# Substitutions in a nanobody against glutaredoxin

The target is glutaredoxin: MVEIIGSKYCLACRKLCETLDNRDIKYTFYDAFVPNERYVILQKIAEDEGYIAHPIAFYNGECLGEGVSVLSRIDKRLEEE

The starting nanobody, numbered sequentially along its chain: QVQLQESGGGLVQPGGSLRLSCAASGGTISNSVMSWVRQAPGEGREWVSSIWVAEGVTFYADSVKGRFTIARDNVKNTLYLLMDSLKSDDTAVYYCAKLDIDPGYRARMHWGQGTQVTVSS

Predicted complex (target, then binder):
């Protein structure tokens, strides 16, 4: 399961989501400006691993990293499953 | 470096009220998303409430809606949680959290040390 944290004002976050939509990859996007329990948990996991730059992606709860590189890491994890 | 210090916790009977405070230093809260998050013994952290400090827009978990009120005082640089109609399920350590997002969309969450709230029947 792909999960993404970011913000609605972040162009890189919007571009990532558009790319995932175009590839029919299912994901959940959590917006820092519409906070909920899952966002807070995921943000803490990312910071504990040293990632703070939105977008930050997760696969089955595992942080894949931050920024522009998360797309290739999502692709890699989906290929391995 | 932003530092957050919670206070105002204590022992209260069911149906009682408390006001928690979170004093911020080393940075203003005025451009942040501020949150209260709680953790009961043996459980994970549970989000309680958030506020967009600049706009005053508030958000609440379903479990606290109608009973808790988040508020801020930008002059005192302080976040509050007004808790009414307390239940034993509200027993937890309550943490204040400050989310800062810079223009490069780097997000940092700053956490306080927590304040204990115990609702004892």
């Amino acid at each position: 399961m792909v999960e993404i944290i970011g913000s609605k004002y972040c162009l890189a976050c919007r571009k990532l989501c558009e790319t995932l939509d175009n590839r029919d990859i299912k994901y959940t996007f959590y917006d820092a400006f519409v906070p909920n329990e899952r966002y807070v948990i995921l943000q803490k996991i990312a910071e504990d691993e040293g990632y703070i730059a939105h977008p930050i992606a997760f696969y089955n709860g595992e942080c894949l990293g931050e920024g522009v590189s998360v797309l290739s890491r999502i692709d890699k994890r989906l290929e391995e499953e | 470096q932003v530092q957050l210090q919670e206070s105002g916790g204590g022992l209260v009977q069911p149906g009682g009220s408390l006001r928690l405070s979170c004093a911020a230093s080393g940075g203003t809260i005025s451009n942040s998303v501020m949150s209260w998050v709680r953790q009961a013994p043996g459980e994970g952290r549970e989000w309680v409430s958030s506020i967009w400090v600049a706009e005053g827009v508030t958000f609440y978990a379903d479990s606290v809606k109608g009973r808790f009120t988040i508020a801020r005082d930008n002059v005192k640089n302080t976040l509050y949680l007004l808790m009414d109609s307390l239940k034993s399920d509200d027993t937890a350590v309550y943490y204040c959290a400050k989310l800062d997002i810079d223009p490069g969309y780097r997000a940092r969450m700053h956490w306080g040390q927590g304040t204990q709230v115990t609702v004892s029947s």

All structures and effects on binding described here are computed, and none has been tested experimentally.

## 1. L99V

L99V shortens a CDR3 leucine whose contacts are unknown, since the starting nanobody has no reliable pose on the target. Predicted binding deteriorates. The variant cannot be placed reliably either, so contacts offer no explanation, and the starting design remains the baseline.

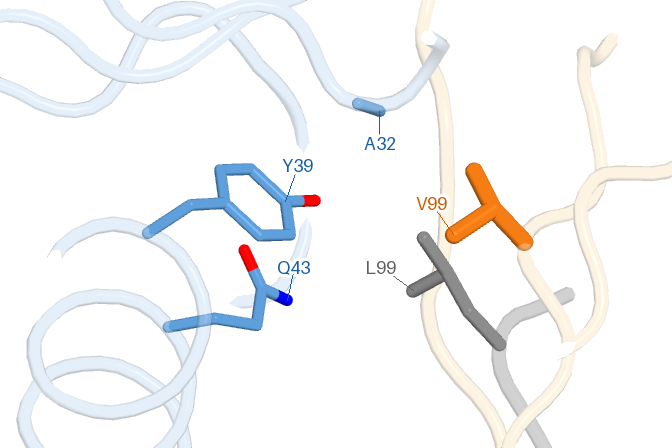
L99V, with the old side chain in gray, the new one in orange, and target residues A32, Y39 and Q43 in blue. These views use one predicted model apiece and draw its polar contacts as dashes; the text counts only contacts that most of the models share.

## 2. M109F

M109F replaces a flexible CDR3 methionine, also without assignable contacts, with an aromatic ring. Modelled with the target, this variant appears to be a far stronger binder and becomes the baseline. The complex is now well defined: F109 rests on the target helix at V40 and Q43, and its backbone hydrogen-bonds to target E47. The broad, rigid ring probably anchors the loop against that helix.

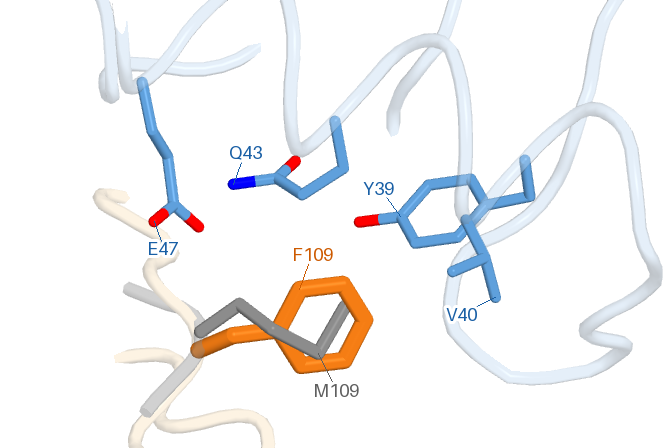
M109F beside target Y39, V40, Q43 and E47.

## 3. T28S and Y105F

T28S alters a CDR1 residue with no persistent target contact. Y105F removes the hydroxyl from a CDR3 tyrosine that lies against target S7, Y9 and C10 and hydrogen-bonds to the Y9 backbone. Relative to the baseline, the pair strengthens the predicted association, and both are kept.

F105 retains the packing on Y9 and C10 and a main-chain hydrogen bond with target H54, while S28 stays unengaged. The hydroxyl therefore seems dispensable, though neither substitution can be credited alone.

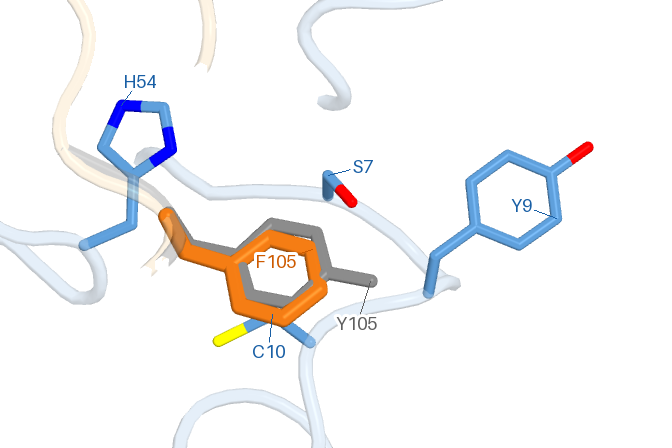
Y105F with target S7, Y9, C10 and H54.

## 4. L99Y

In the baseline, L99 sits against target A32 and Y39, and L99Y puts a larger, more polar side chain there. Predicted binding deteriorates sharply, so leucine stays. The variant has no dependable pose. Since valine also fared worse, this site may suit leucine's particular length and shape.

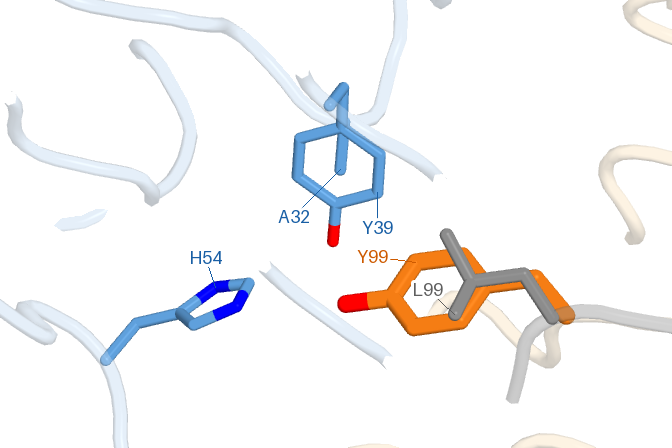
L99Y superimposed on the baseline pose, with target A32, Y39 and H54.

## 5. W52L

W52L trims a CDR2 tryptophan that contacts target F33. The modelled variant looks like a stronger binder and is carried forward. L52 still meets F33, while binder L99 loses its contact with target A32. Leucine may cover the target ring with less crowding, although the contacts do not establish this.

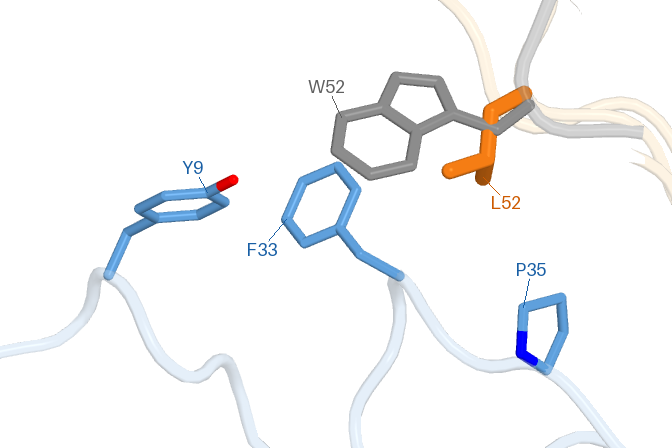
W52L near target Y9, F33 and P35.

## 6. F105R and A107T

F105R puts a charge in place of the ring lying on target Y9 and C10. A107T enlarges a CDR3 alanine that touches target H54 and hydrogen-bonds through its backbone to target Q43 and I52. Together they greatly weaken the computed association and are dropped.

T107 preserves alanine's contacts. R105 gains a hydrogen bond to the H54 backbone but leaves Y9, and binder R106 loses target A53. Lost aromatic packing, added bulk at 107, or both could be responsible.

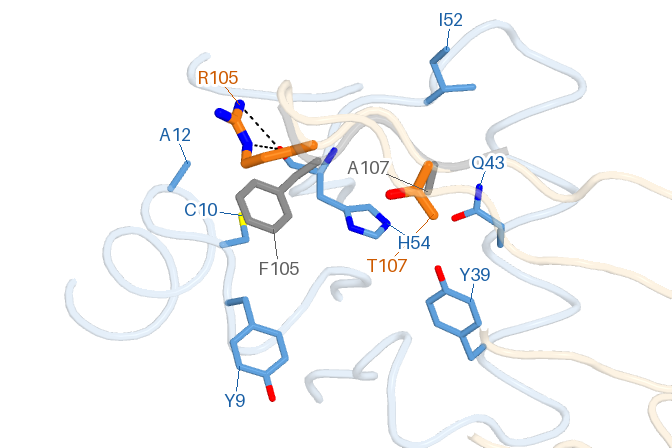
F105R and A107T among target Y9, C10, A12, Y39, Q43, I52 and H54.

## 7. V33F and L52I

Binder V33 in CDR1 and L52 in CDR2 both press on target F33. V33F enlarges the first, and L52I moves the branch point of the second. Predicted binding falls steeply, and neither is kept. No trustworthy pose emerges, perhaps because the space around the target ring becomes crowded.

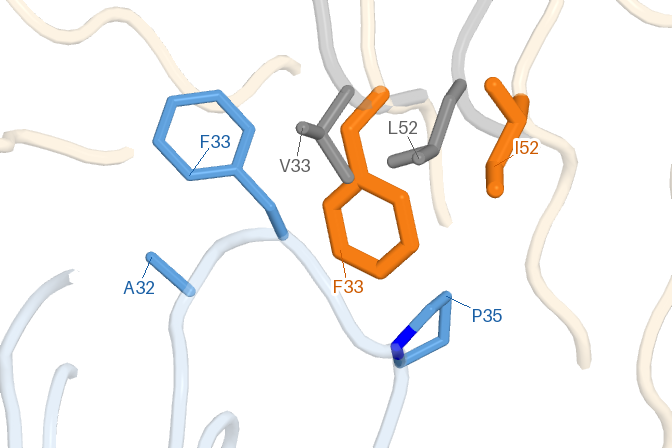
Binder V33F and L52I with target A32, F33 and P35.

## 8. S30I and V53A

S30I in CDR1 and V53A in CDR2 change residues that make no lasting contact with the target. In the model this variant is seemingly a stronger binder, and it becomes the baseline. Neither new side chain engages the target, but binder V33 now reaches target P35, and binder R108 loses target E47. An indirect adjustment of the loops is plausible, with the share of each substitution unknown.

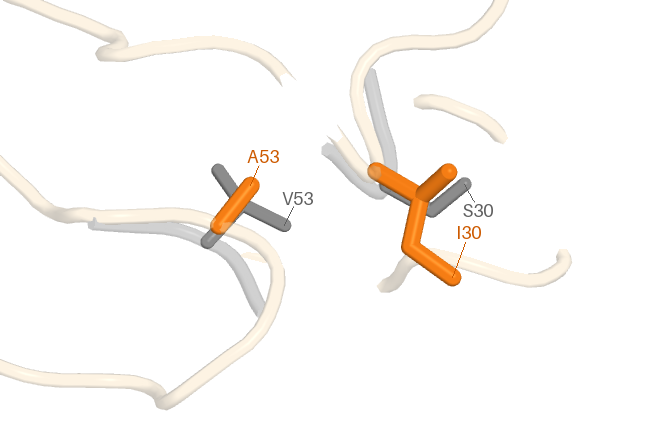
S30I and V53A, with no target residue near enough to draw.

## 9. A107H

A107H places an imidazole where alanine's methyl meets target H54, beside the backbone bonds to target Q43 and I52. The predicted association is much weaker than the baseline's, so alanine stays. All these contacts persist and thus do not explain the loss, though a ring may be hard to accommodate where the two backbones run so close.

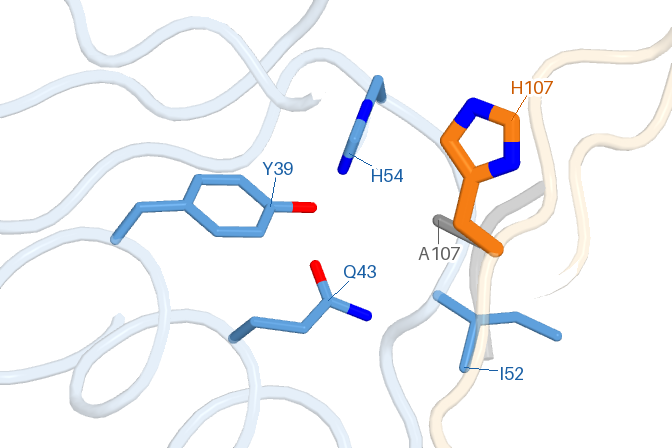
A107H with target Y39, Q43, I52 and H54.

## 10. F59I

F59I swaps a CDR2 ring that covers target V34 and P35 for a branched aliphatic group. Computed binding deteriorates markedly, and F59 is retained. Isoleucine reaches the same two residues, so the difference may lie in the quality of packing: a flat aromatic face stacks particularly well on proline.

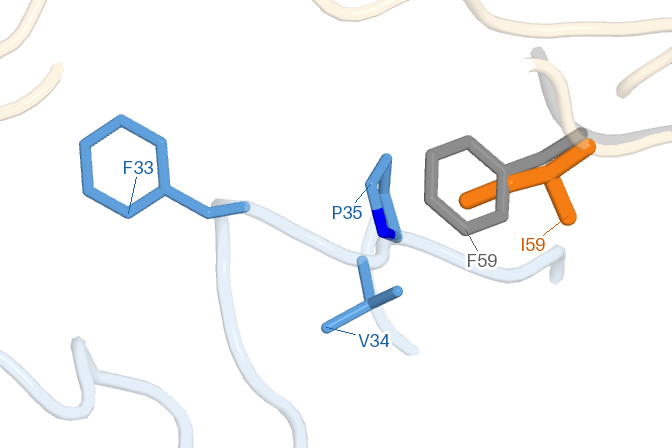
F59I beside target F33, V34 and P35.

## 11. A107V

A107V adds two methyl groups to the alanine next to target H54. The modelled variant appears to bind far more weakly and is set aside. V107 touches target I52 and H54 and keeps the main-chain bond to I52, but loses the bond to target Q43. Binder V33, L99 and R106 also lose target P35, Q43 and A53, respectively, suggesting that the extra bulk shifts the wider interface.

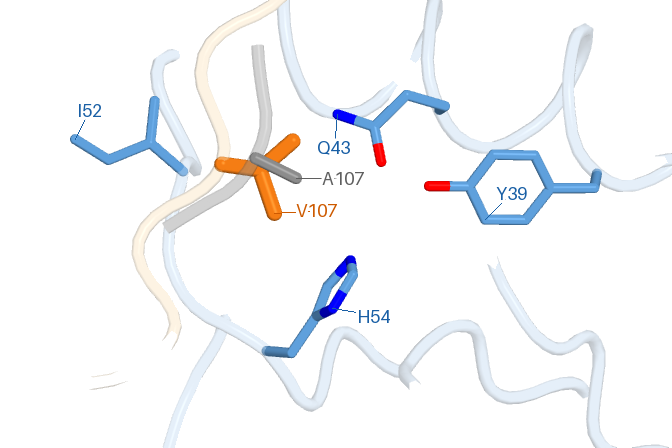
A107V with target Y39, Q43, I52 and H54.

## 12. A107P

A107P alters the backbone itself, which at this position bonds to target Q43 and I52. It severely weakens the predicted association, leaving the baseline unchanged. The nanobody can no longer be placed with confidence. Proline lacks an amide hydrogen and restricts the main chain, so it probably disrupts this pairing.

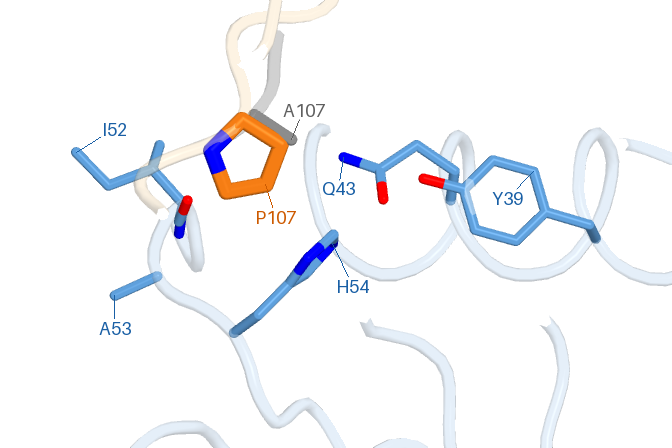
A107P with target Y39, Q43, I52, A53 and H54.

## 13. I101V and F109N

I101V shortens a CDR3 residue touching target F33, and F109N replaces the ring on target V40 and Q43 with a small amide. Predicted binding declines, and both are discarded.

V101 still meets F33, but N109 only grazes target Q43 and E47. Binder A107 loses its bond to Q43, and binder V33 leaves target P35. Binder W111 gains packing on target K44 and a hydrogen bond to E47, which may partly offset the missing ring.

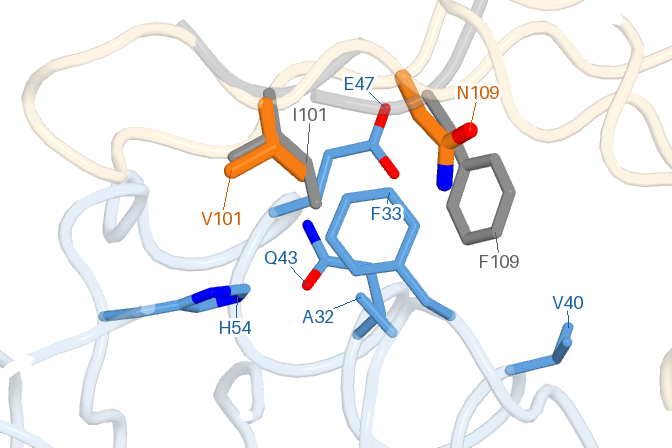
I101V and F109N with target A32, F33, V40, Q43, E47 and H54.

## 14. V57P

V57P introduces proline at a CDR2 position with no consistent target contact. In the modelled complex the variant seems a much weaker binder, so valine stays. P57 is also unengaged, while target P35 trades its contact with binder V33 for one with binder L52. That small change hardly explains the loss; proline may strain the structure supporting binder L52 and F59.

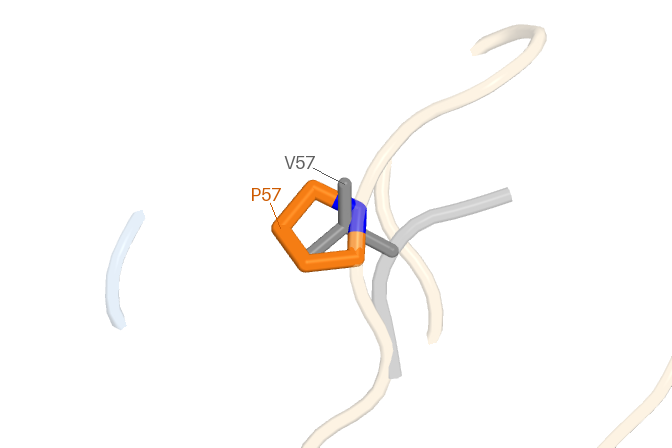
V57P, with no target residue close enough to show.

## 15. F59S and L99V

F59S removes the ring over target V34 and P35, and L99V shortens the leucine now lying against target Y39 and Q43. The pair greatly weakens the expected association and is rejected. No reliable pose remains. Two hydrophobic contacts are probably eroded at once, consistent with the single substitutions at these positions.

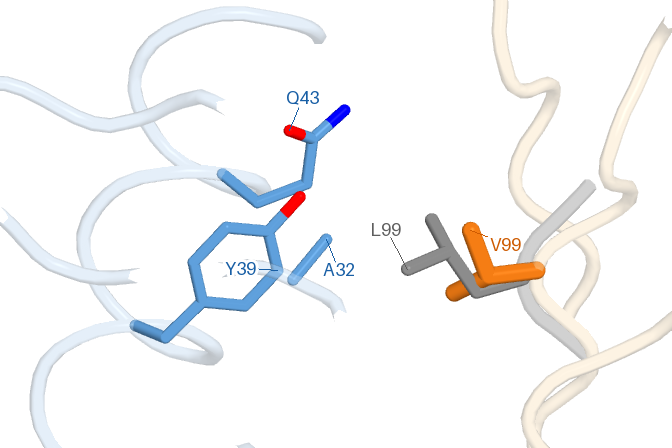
L99V overlaid on the baseline pose, with target A32, Y39 and Q43.

## 16. R108H and F109K

In CDR3, R108H replaces an arginine resting on target I52, and F109K puts a charge in place of the ring on target V40 and Q43. Predicted binding deteriorates badly, and the baseline stands.

H108 only brushes I52, and K109 scarcely reaches target V40 and E47. Binder L99 loses Q43, while binder A107 loses both its Q43 bond and its packing on target H54. The loop appears to loosen, though either substitution could contribute.

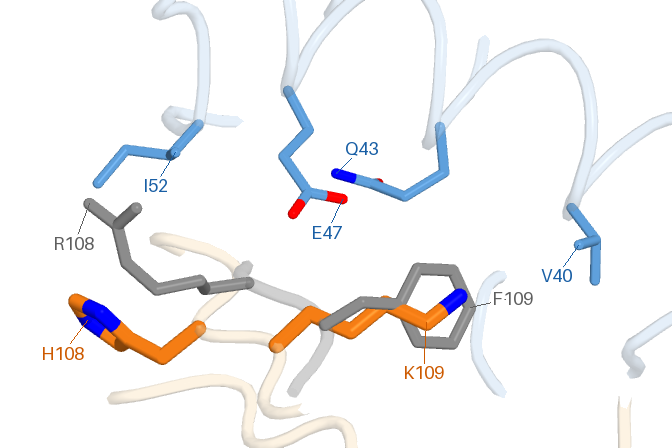
R108H and F109K beside target V40, Q43, E47 and I52.

## 17. F105S and A107S

F105S and A107S put serines in place of the ring on target Y9 and C10 and the methyl on target H54. The variant models as a weaker binder and is not adopted. S107 keeps alanine's contacts and adds hydrogen bonds to target Q43, H54 and the I52 backbone, whereas S105 loses Y9. The new bonds may be too little to repay the lost aromatic packing and the cost of burying a hydroxyl.

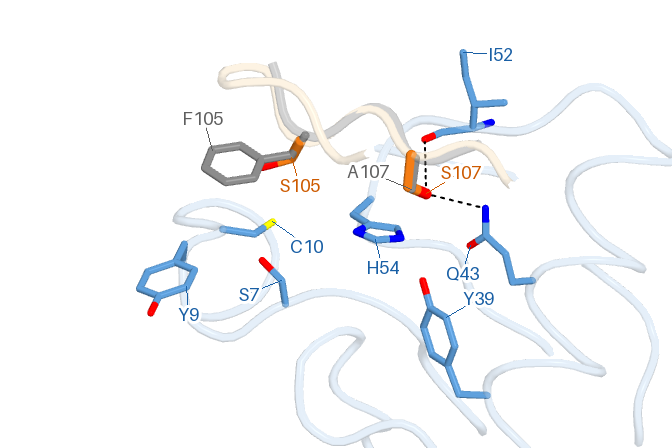
F105S and A107S among target S7, Y9, C10, Y39, Q43, I52 and H54.

## 18. V33W and F109V

V33W greatly enlarges the valine against target F33 and P35, while F109V shrinks the side chain on target V40 and Q43. Relative to the baseline, the predicted association is far weaker, and neither is kept. With no convincing pose, crowding at binder position 33 and lost coverage at 109 are both possible causes.

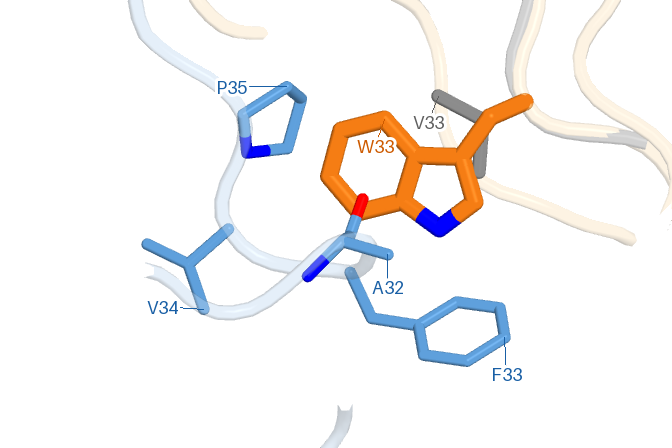
V33W placed on the baseline pose, with target A32, F33, V34 and P35.

## The resulting design and what the target favors

The best design is variant 8, which carries T28S, S30I, W52L, V53A, Y105F and M109F and is predicted to bind far better than the starting nanobody.

Its sequence is: QVQLQESGGGLVQPGGSLRLSCAASGGSIINSVMSWVRQAPGEGREWVSSILAAEGVTFYADSVKGRFTIARDNVKNTLYLLMDSLKSDDTAVYYCAKLDIDPGFRARFHWGQGTQVTVSS

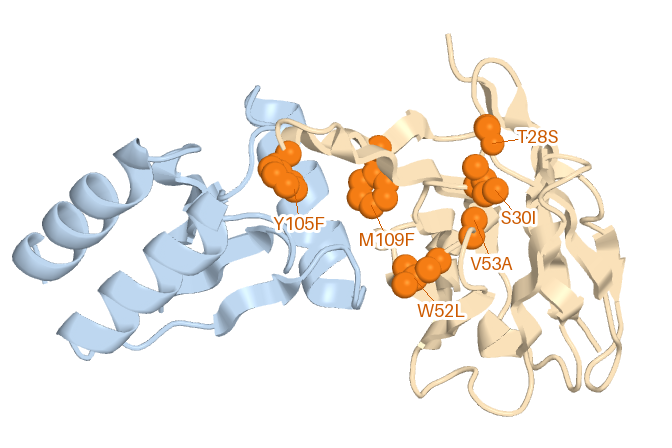
The whole final complex, with the target in pale blue, the binder in pale orange, and side chains that differ from the start as orange spheres.

The predictions favor a CDR3 that combines hydrophobic packing with backbone hydrogen bonds. Phenylalanine at 109, against target V40 and Q43, gives the clearest single gain. Position 107 does best as alanine, whose small size probably lets its backbone approach target Q43 and I52, and 99 does best as leucine, against target Y39 and Q43. A ring at 105, over target Y9 and C10, also seems preferred, though it is only varied alongside other substitutions.

A second patch surrounds target F33, V34 and P35. Here the models favor moderate aliphatic side chains at binder positions 33 and 52 and an aromatic ring at 59. Binder I101 also touches target F33, and framework W47 covers target P35, N36, E37 and V40.

The predictions argue against bulk at 107, tyrosine at 99 and proline at 57 or 107. Paired substitutions also caution against large rings at 33 and small or polar replacements at 105 and 109. Overall, close nonpolar fit with intact backbone pairing appears to count for more than added side-chain hydrogen bonds.